User: How does a small protein grip a surface where greasy side chains lie among charged ones? The target is general stress protein 26 from Zhongshania, possibly just one domain of it.

Target sequence: MNDMPGPDTMTLCEEIRAHLAARKLAVLATQSDGQPHASLMAFTPVDDIKRLVFATYRKTRKYESIIQGGRAALLIGSGIEPFEQQRAGLIVTAHGNVFAAPINSAQSMLKSHIQRHPEFEEFFSSPECALIVMEISDYQLVTSTEEVRWCNLDSI

Starting minibinder: QELTKEDVKEVLKPIPGGESPASAAVFLAAVRELAKKYPGVSVSELLKEIAKYTKDPDRKEFVYVVMSEVKAMQDDQ

Folding the sequences together gives this model.
Amino acid sequence: MNDMPGPDTMTLCEEIRAHLAARKLAVLATQSDGQPHASLMAFTPVDDIKRLVFATYRKTRKYESIIQGGRAALLIGSGIEPFEQQRAGLIVTAHGNVFAAPINSAQSMLKSHIQRHPEFEEFFSSPECALIVMEISDYQLVTSTEEVRWCNLDSI
Amino acid sequence: QELTKEDVKEVLKPIPGGESPASAAVFLAAVRELAKKYPGVSVSELLKEIAKYTKDPDRKEFVYVVMSEVKAMQDDQ
């Protein structure tokens, strides 16, 4: 039997891609010195689904946790958006490393984020603003049938 | 017609540093109530003004997050 990716792997990536494309907000989980922190974030997928980007001010609790902790999770799913119509109970959780990107080297990702979230153009006029990049290790998808499936990007 | 500092303080009360989906729902409900005092101003325009006068960086960032969601809902029609 060949060691090829099966149809389920291709379908899972397509499902994750579709869910990320349909959603603008997620809950970001970080930690600093063992203290977890959860906050609401506007996010943008880049490099297909291999990276997620978001913006924060350097003087926020979120930024401090990112710089100290270096790892995060992002919970993307139905029931976390305050005003959107509830969609069927599909939840995607992303895990990965987070770091602040230098603005000069991150212009294409910044443009993608502003294109998806036009209100953030004014946000980035502040010198206190940072673009955060999350390098994804894996995605977990929980479907309406409560089946748990994993897409591990590090195994490439 | 311009927002007052008191208006901004009032709508930000439900966000005592909270950044959860529940805080966003409560905040937007407060903004919709405030919009009744300014009938020619959209919720999106009101959010822009609130962001302008919000000094605390955690709260200011939160307002931008809510603004992005409201804009997406309007564009979906």

Model: It has to cover the nonpolar patches while leaving nearby charges with partners or water. All structures here are computed, and each change in binding is a model's judgment of the interface, not a measurement.

The binder's fourth helix supplies most of the starting contacts, lying across target Leu25, Leu40, Tyr57 and Phe123, with Lys62 and Glu119 among the surrounding charges. Each candidate is built on, and compared with, the best design so far, the incumbent.

User: What does p.Glu19Thr do? This binder loop residue touches target Ser39, forms a backbone hydrogen bond with Leu40 and makes a salt bridge with Lys62.

Model: Predicted affinity holds about steady, so the incumbent stays. Threonine loses the salt bridge but keeps the backbone pairing and adds a hydrogen bond to target Leu40's backbone, which may compensate.

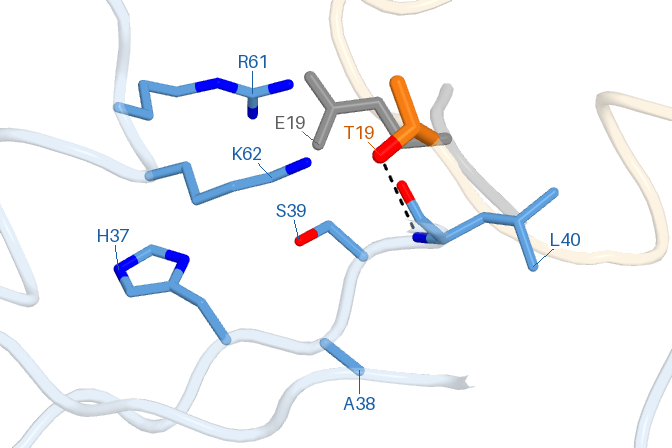
Binder p.Glu19Thr near target Ser39, Leu40 and Lys62, with the old side chain gray, the new one orange and target residues blue. In every panel, a dashed line is a polar contact in that particular model; only those that persist from model to model count as bonds in the text.

User: And p.Glu19Gln/p.Ala24Ile? Binder Ala24, in the second helix, only grazes target Leu40.

Model: Predicted affinity hardly moves, and neither is kept. Ile24 rests against target Leu40 and Pro82, but Gln19 loses the backbone pairing and salt bridge. Gain and loss may cancel.

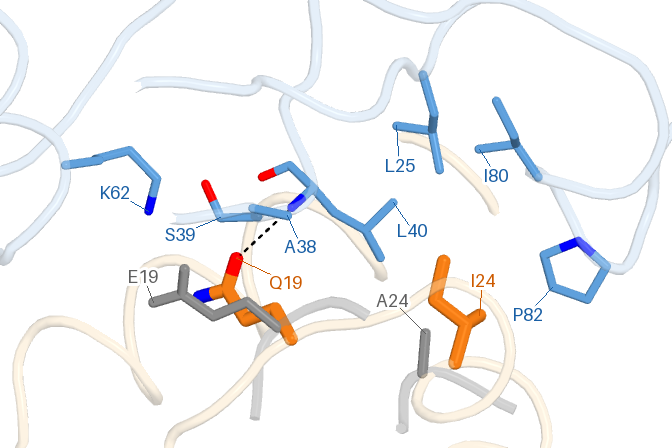
Binder p.Glu19Gln/p.Ala24Ile with target Leu40, Lys62 and Pro82.

User: What about p.Glu69Ile, where the binder's fourth helix meets target Leu25?

Model: This leaves predicted affinity much the same and is dropped. Isoleucine still touches target Leu25, a natural nonpolar partner, but binder Val65 loses that contact and Ser68 switches hydrogen-bond partners, perhaps offsetting any benefit.

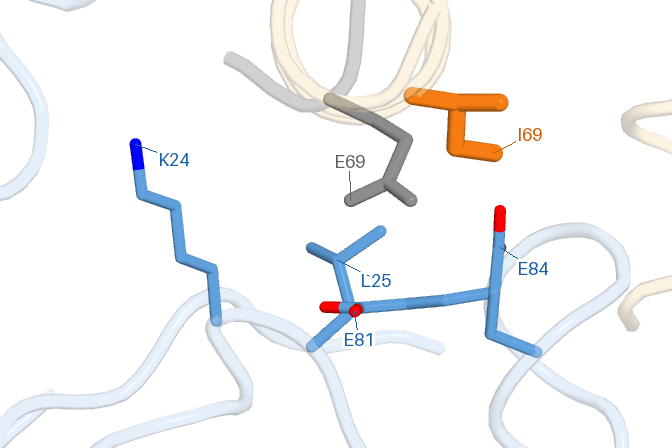
Binder p.Glu69Ile beside target Leu25 and Glu81.

User: How does p.Leu28Tyr/p.Phe62Tyr fare? Binder Leu28 has no lasting target contact, and Phe62 just brushes target Leu40.

Model: Predicted affinity is essentially unchanged, so the incumbent stands. Tyr28 reaches target Phe83 and Tyr62 settles against Leu40. Extra contact evidently need not improve an interface.

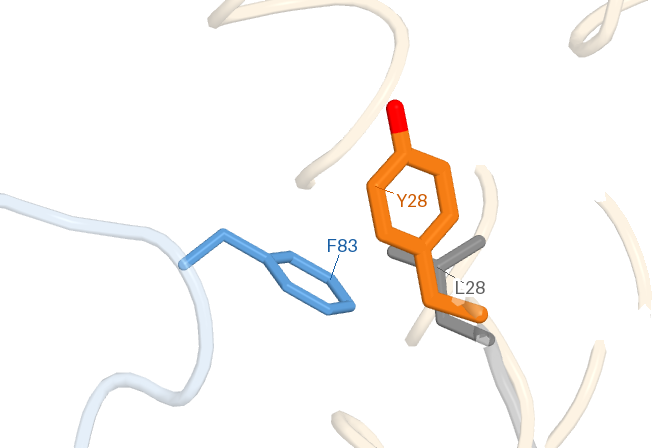
Binder p.Leu28Tyr with target Phe83.

User: Next is p.Met73Glu, in the binder's fourth helix. The methionine has no stable contact with the target.

Model: Predicted affinity rises, making this the incumbent. Glu73 only skims target Glu81, Pro82 and Gln85, which does not explain the gain. Glutamate may simply suit an exposed position better.

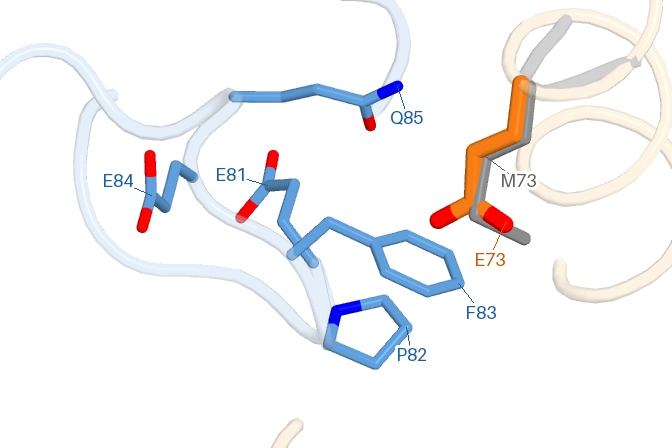
Binder p.Met73Glu near target Glu81, Pro82 and Gln85.

User: What of p.Asp58Glu? In this incumbent, binder Asp58 touches only target Thr60.

Model: The substitution raises predicted affinity and is carried forward. Glu58 keeps Thr60 and engages target Arg61 through packing, a backbone hydrogen bond and a salt bridge. Aspartate makes those bonds in the starting design, so the extra methylene probably offers a more comfortable reach and better packing.

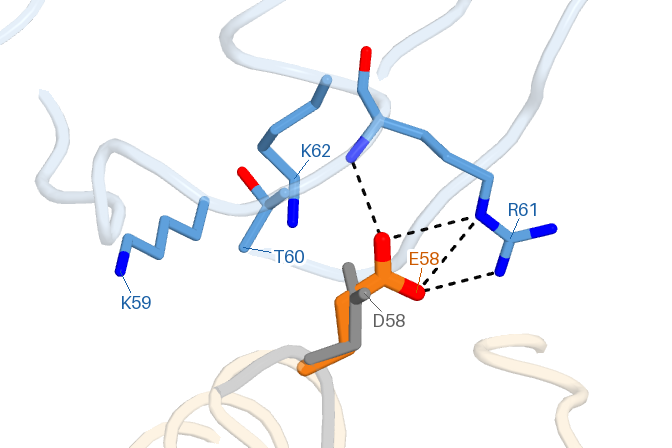
Binder p.Asp58Glu with target Thr60 and Arg61.

User: And p.Glu19Ser, at the binder position paired with target Leu40 and Lys62?

Model: Predicted affinity stays level, and Glu19 remains. Like threonine, serine gives up the salt bridge, preserves the backbone pairing and adds a hydrogen bond to target Leu40. The charge appears dispensable.

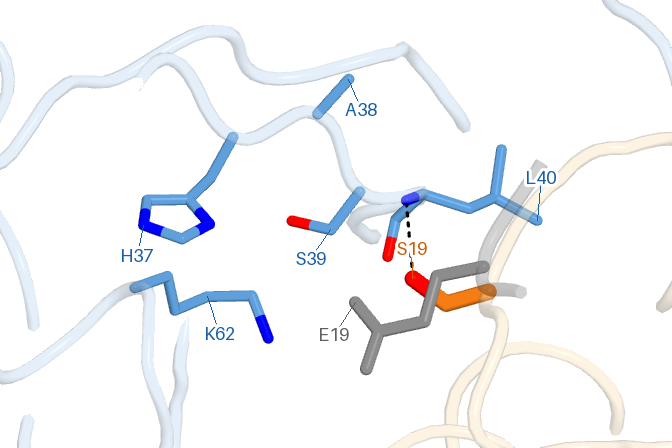
Binder p.Glu19Ser near target Ser39, Leu40 and Lys62.

User: What happens with p.Lys5Glu/p.Glu58Asp/p.Gln74Glu? Of these binder residues, only Glu58 holds the target, at Thr60 and Arg61.

Model: Predicted affinity falls, and the candidate is discarded. Asp58 still bonds to target Arg61 but no longer packs against it, and binder Glu19 loses its salt bridge. The shorter side chain is a plausible cause, though the added charges, both without target contacts, could contribute.

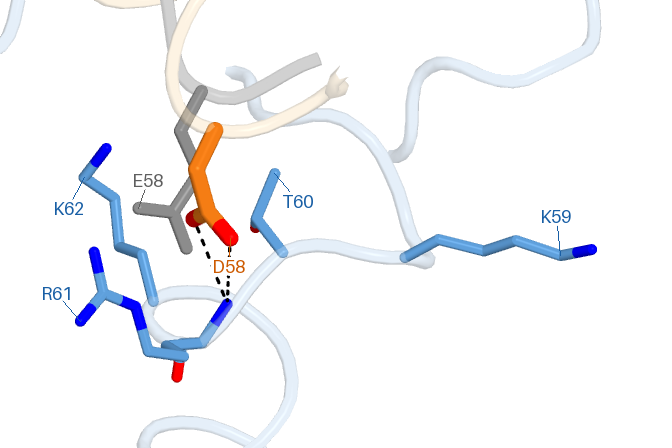
Binder p.Glu58Asp beside target Thr60 and Arg61.

User: Consider p.Leu28Ala/p.Ala72Ile/p.Glu73Ala. Binder Ala72 touches target Lys24, while the others have no steady partner.

Model: This lowers predicted affinity, so the incumbent holds. Ile72 still touches target Lys24 and the alanines gain nothing, leaving the decline unexplained by contacts. Losing the previously helpful Glu73 is one possibility.

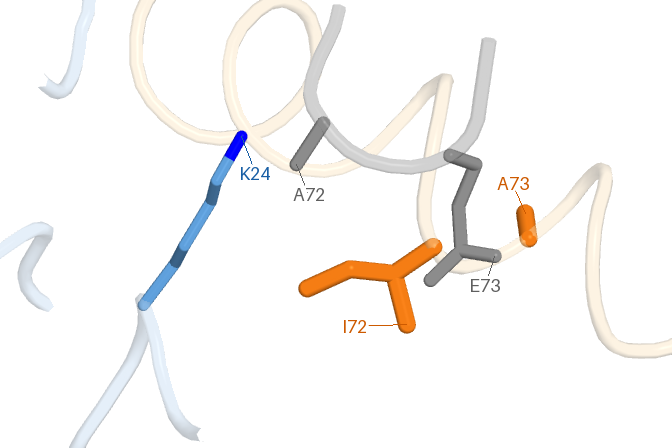
Binder p.Ala72Ile/p.Glu73Ala near target Lys24, with the old binder laid onto the new pose.

User: How about p.Glu49Gln/p.Glu69Val? Binder Glu49, in the third helix, makes no contact. Glu69 touches target Leu25 and sits near the like-charged Glu81.

Model: Predicted affinity rises, and both are kept. Val69 spans target Leu25 and Pro82, binder Ala72 and Asp76 reach Phe83, and Gln49 stays out of contact. Relieving repulsion may help, but isoleucine removed the same charge earlier without benefit, so valine's fit, the changed background or Gln49 may matter.

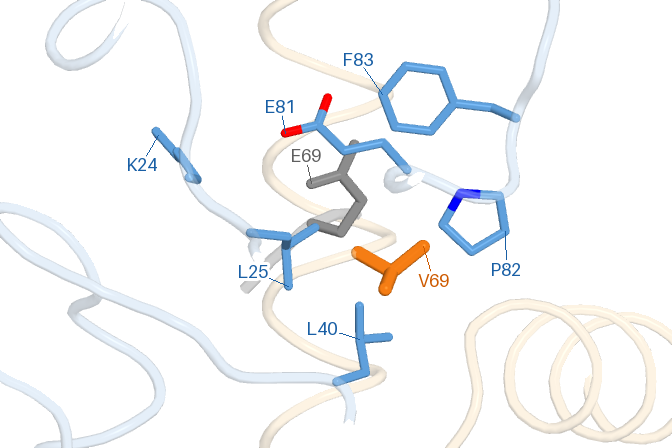
Binder p.Glu69Val among target Leu25, Glu81, Pro82 and Phe83.

User: What about p.Lys52Arg/p.Pro57Leu/p.Ser68Val? Binder Lys52 has no target partner, Pro57 lies against target Tyr57 and Lys59, and Ser68 hydrogen-bonds to target Glu119.

Model: Predicted affinity falls sharply, and none is adopted. The model cannot place this binder reliably, so there are no contacts to interpret and no single substitution can be blamed.

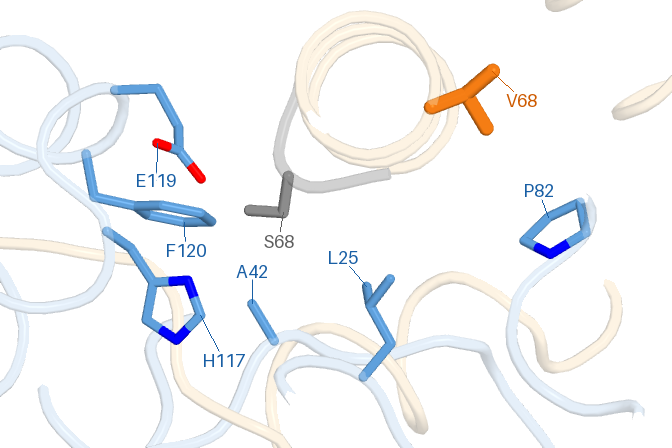
Binder p.Ser68Val near target Leu25, His117 and Glu119, with the variant laid onto the earlier design's pose.

User: And p.Pro57Leu/p.Tyr64Phe/p.Ser68Thr? Binder Pro57 and Ser68 start as before, while Tyr64 rests on target Glu119, Phe120 and Phe123.

Model: Predicted affinity falls, leaving the incumbent in place. Leu57 touches target Tyr57 and Glu128, and Thr68 keeps its hydrogen bond while reaching Leu25 and Ala42. Phe64 trades target Glu119 for Glu122, and the binder's contacts with Phe83 vanish. The missing tyrosine hydroxyl might matter, but it is not isolated here.

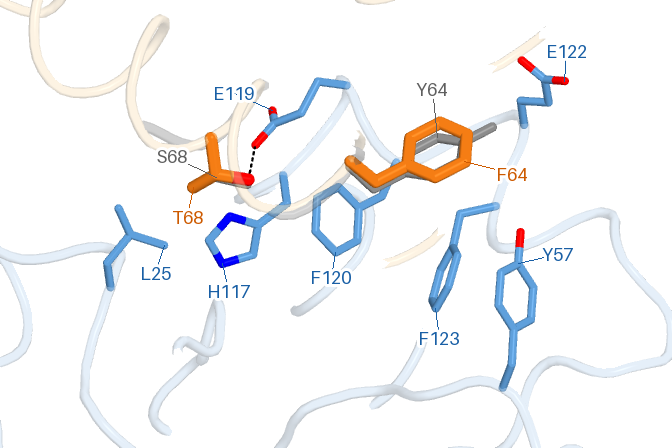
Binder p.Tyr64Phe/p.Ser68Thr with target Leu25, Glu119, Phe120 and Phe123.

User: What does p.Glu19Ser/p.Pro57Leu/p.Asp76Ala do? Binder Glu19 now also hydrogen-bonds to target His37, Pro57 still meets Tyr57 and Lys59, and Asp76 touches Phe83.

Model: Together they raise predicted affinity and become the incumbent. Ser19 retains only the backbone pairing with target Leu40, Leu57 lies on Tyr57 and Glu128, and Ala76 hardly reaches Phe83. Serine alone was neutral earlier, so leucine's packing or removing a charge beside an aromatic ring may help, though neither is isolated.

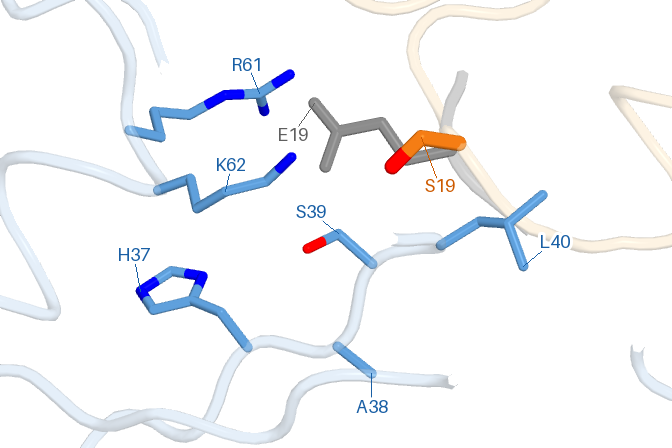
Binder p.Glu19Ser near target His37, Leu40 and Lys62.

User: Then p.Ala25Val/p.Ser68Val/p.Lys71Arg? Binder Ala25 has no steady contact, Ser68 bonds to target Glu119, and Lys71 grazes Pro118 and Glu119.

Model: Predicted affinity rises, and all are carried forward. Val25 reaches target Pro82, while Val68 nestles among Lys24, Leu25, Ala42, His117, Glu119 and Phe120. Arg71 forms a salt bridge with target Glu119 and hydrogen bonds to His117 and the Arg116 backbone, despite the nearby positive Lys24.

Valine plausibly fills a nonpolar hollow while arginine takes over the polar partner, but the credit is shared. With Leu57 and Val68 both present, neither seems inherently responsible for the earlier sharp fall.

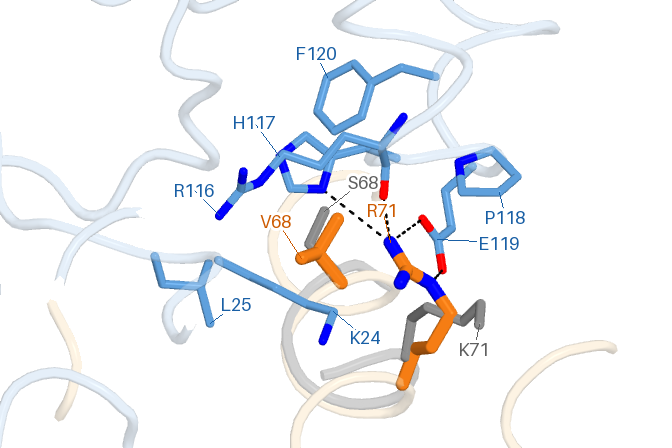
Binder p.Ser68Val/p.Lys71Arg among target Lys24, Leu25, Arg116, His117 and Glu119.

User: What about p.Val41Leu, in a binder loop with no target contact?

Model: There is no real shift in predicted affinity, and valine stays. Leucine is likewise away from the interface.

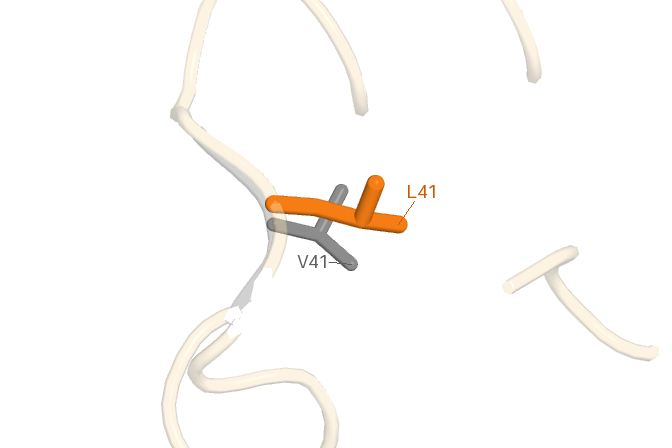
Binder p.Val41Leu, with no target residue close enough to draw.

User: And p.Val41Leu/p.Val63Ala? Binder Val63 is in the fourth helix but also lacks a target partner.

Model: Predicted affinity is again flat, so neither is kept. Neither new side chain engages the target, which probably explains the indifference.

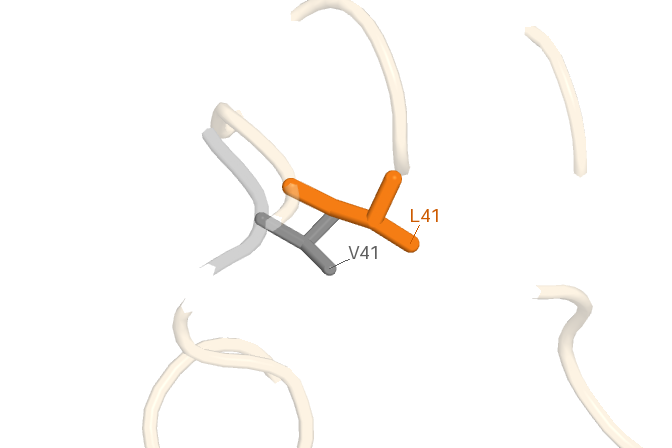
Binder p.Val41Leu, again with no target residue near enough to show.

User: How does p.Ser20Thr fare? This binder loop serine lightly touches target Leu40.

Model: Predicted affinity barely changes, and serine remains. Threonine only brushes target Ala38 and Leu40, so its extra methyl apparently finds little to cover.

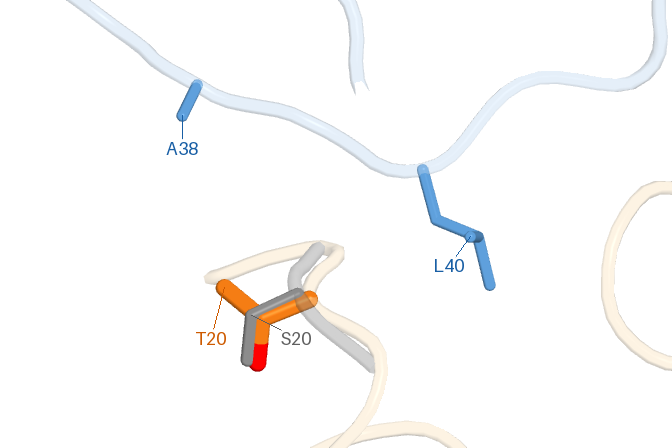
Binder p.Ser20Thr near target Ala38 and Leu40.

User: What of p.Tyr64Leu/p.Val68Lys? Binder Tyr64 covers target Glu119, Phe120 and Phe123, and Val68 sits between Leu25, Ala42 and Phe120.

Model: Predicted affinity falls steeply, and the incumbent stays. Leu64 keeps only target Phe123. Lys68 bonds to target Glu119 and His117, but loses Ala42 and brings its charge near Lys24. Lost aromatic packing and a charge in greasy surroundings could both contribute.

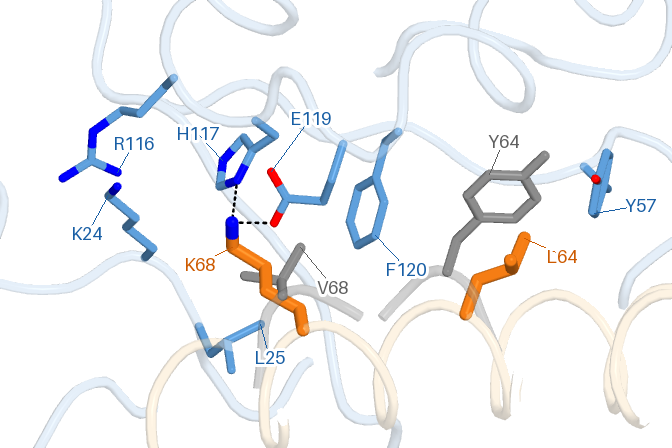
Binder p.Tyr64Leu/p.Val68Lys with target Lys24, Leu25, Glu119 and Phe120.

User: And p.Tyr64Trp, starting from those same tyrosine contacts?

Model: The fall in predicted affinity is large, so tyrosine stays. Trp64 keeps target Phe120 and Phe123 but loses Glu119. Binder Val68 also loses Glu119, and Arg71 its bond to target Arg116. The bulkier ring probably disturbs its neighbors' fit. Phenylalanine and leucine lose the Glu119 contact too, suggesting that tyrosine's shape and polar tip suit this spot.

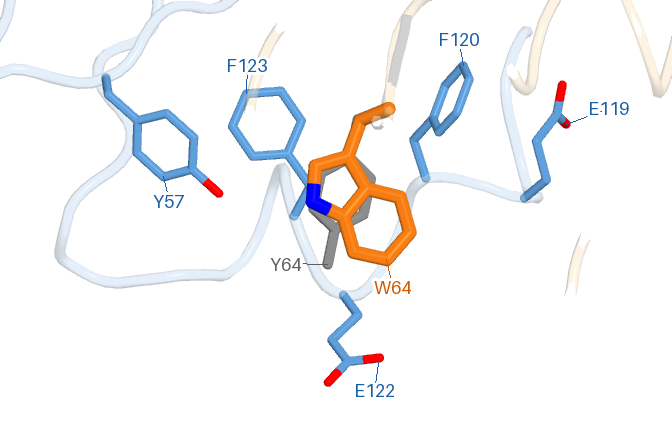
Binder p.Tyr64Trp with target Glu119, Phe120 and Phe123.

User: Which design is best overall?

Model: It is the incumbent, which carries p.Glu19Ser/p.Ala25Val/p.Glu49Gln/p.Pro57Leu/p.Asp58Glu/p.Ser68Val/p.Glu69Val/p.Lys71Arg/p.Met73Glu/p.Asp76Ala. Its predicted affinity is far above the starting design's, and its interface is modelled with confidence.

Final sequence: QELTKEDVKEVLKPIPGGSSPASAVVFLAAVRELAKKYPGVSVSELLKQIAKYTKDLERKEFVYVVMVVVRAEQDAQ

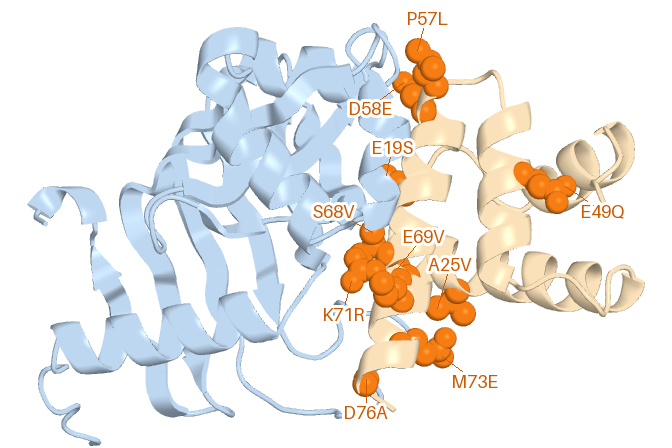
The whole final complex, with the target pale blue, the binder pale orange and side chains that differ from the start as orange spheres.

User: So what does this target want from a binder?

Model: The predictions favor a helix with a closely fitted nonpolar center and polar flanks. Binder position 64 prefers tyrosine against target Glu119, Phe120 and Phe123. Valines at 65, 68 and 69 cover target Leu40, Leu25, Ala42 and Pro82, with binder Pro21 and Val25 alongside. Leu57 lies on target Tyr57, and Arg71 pairs with Glu119, though these and the new valines arrive only in combinations.

Glutamate is favored at binder 58, beside target Thr60 and Arg61, and less explicably at 73, which ends up against Phe83. Binder Glu61, never varied, bonds to target Thr56, Tyr57 and Lys62. Position 19 can be a small polar residue that preserves the backbone pairing with target Leu40.

The predictions argue against tryptophan at binder 64 and, less directly, against leucine or phenylalanine there, lysine at 68 and aspartate at 58. They favor side chains that fit their surroundings over those that merely add bulk or another salt bridge.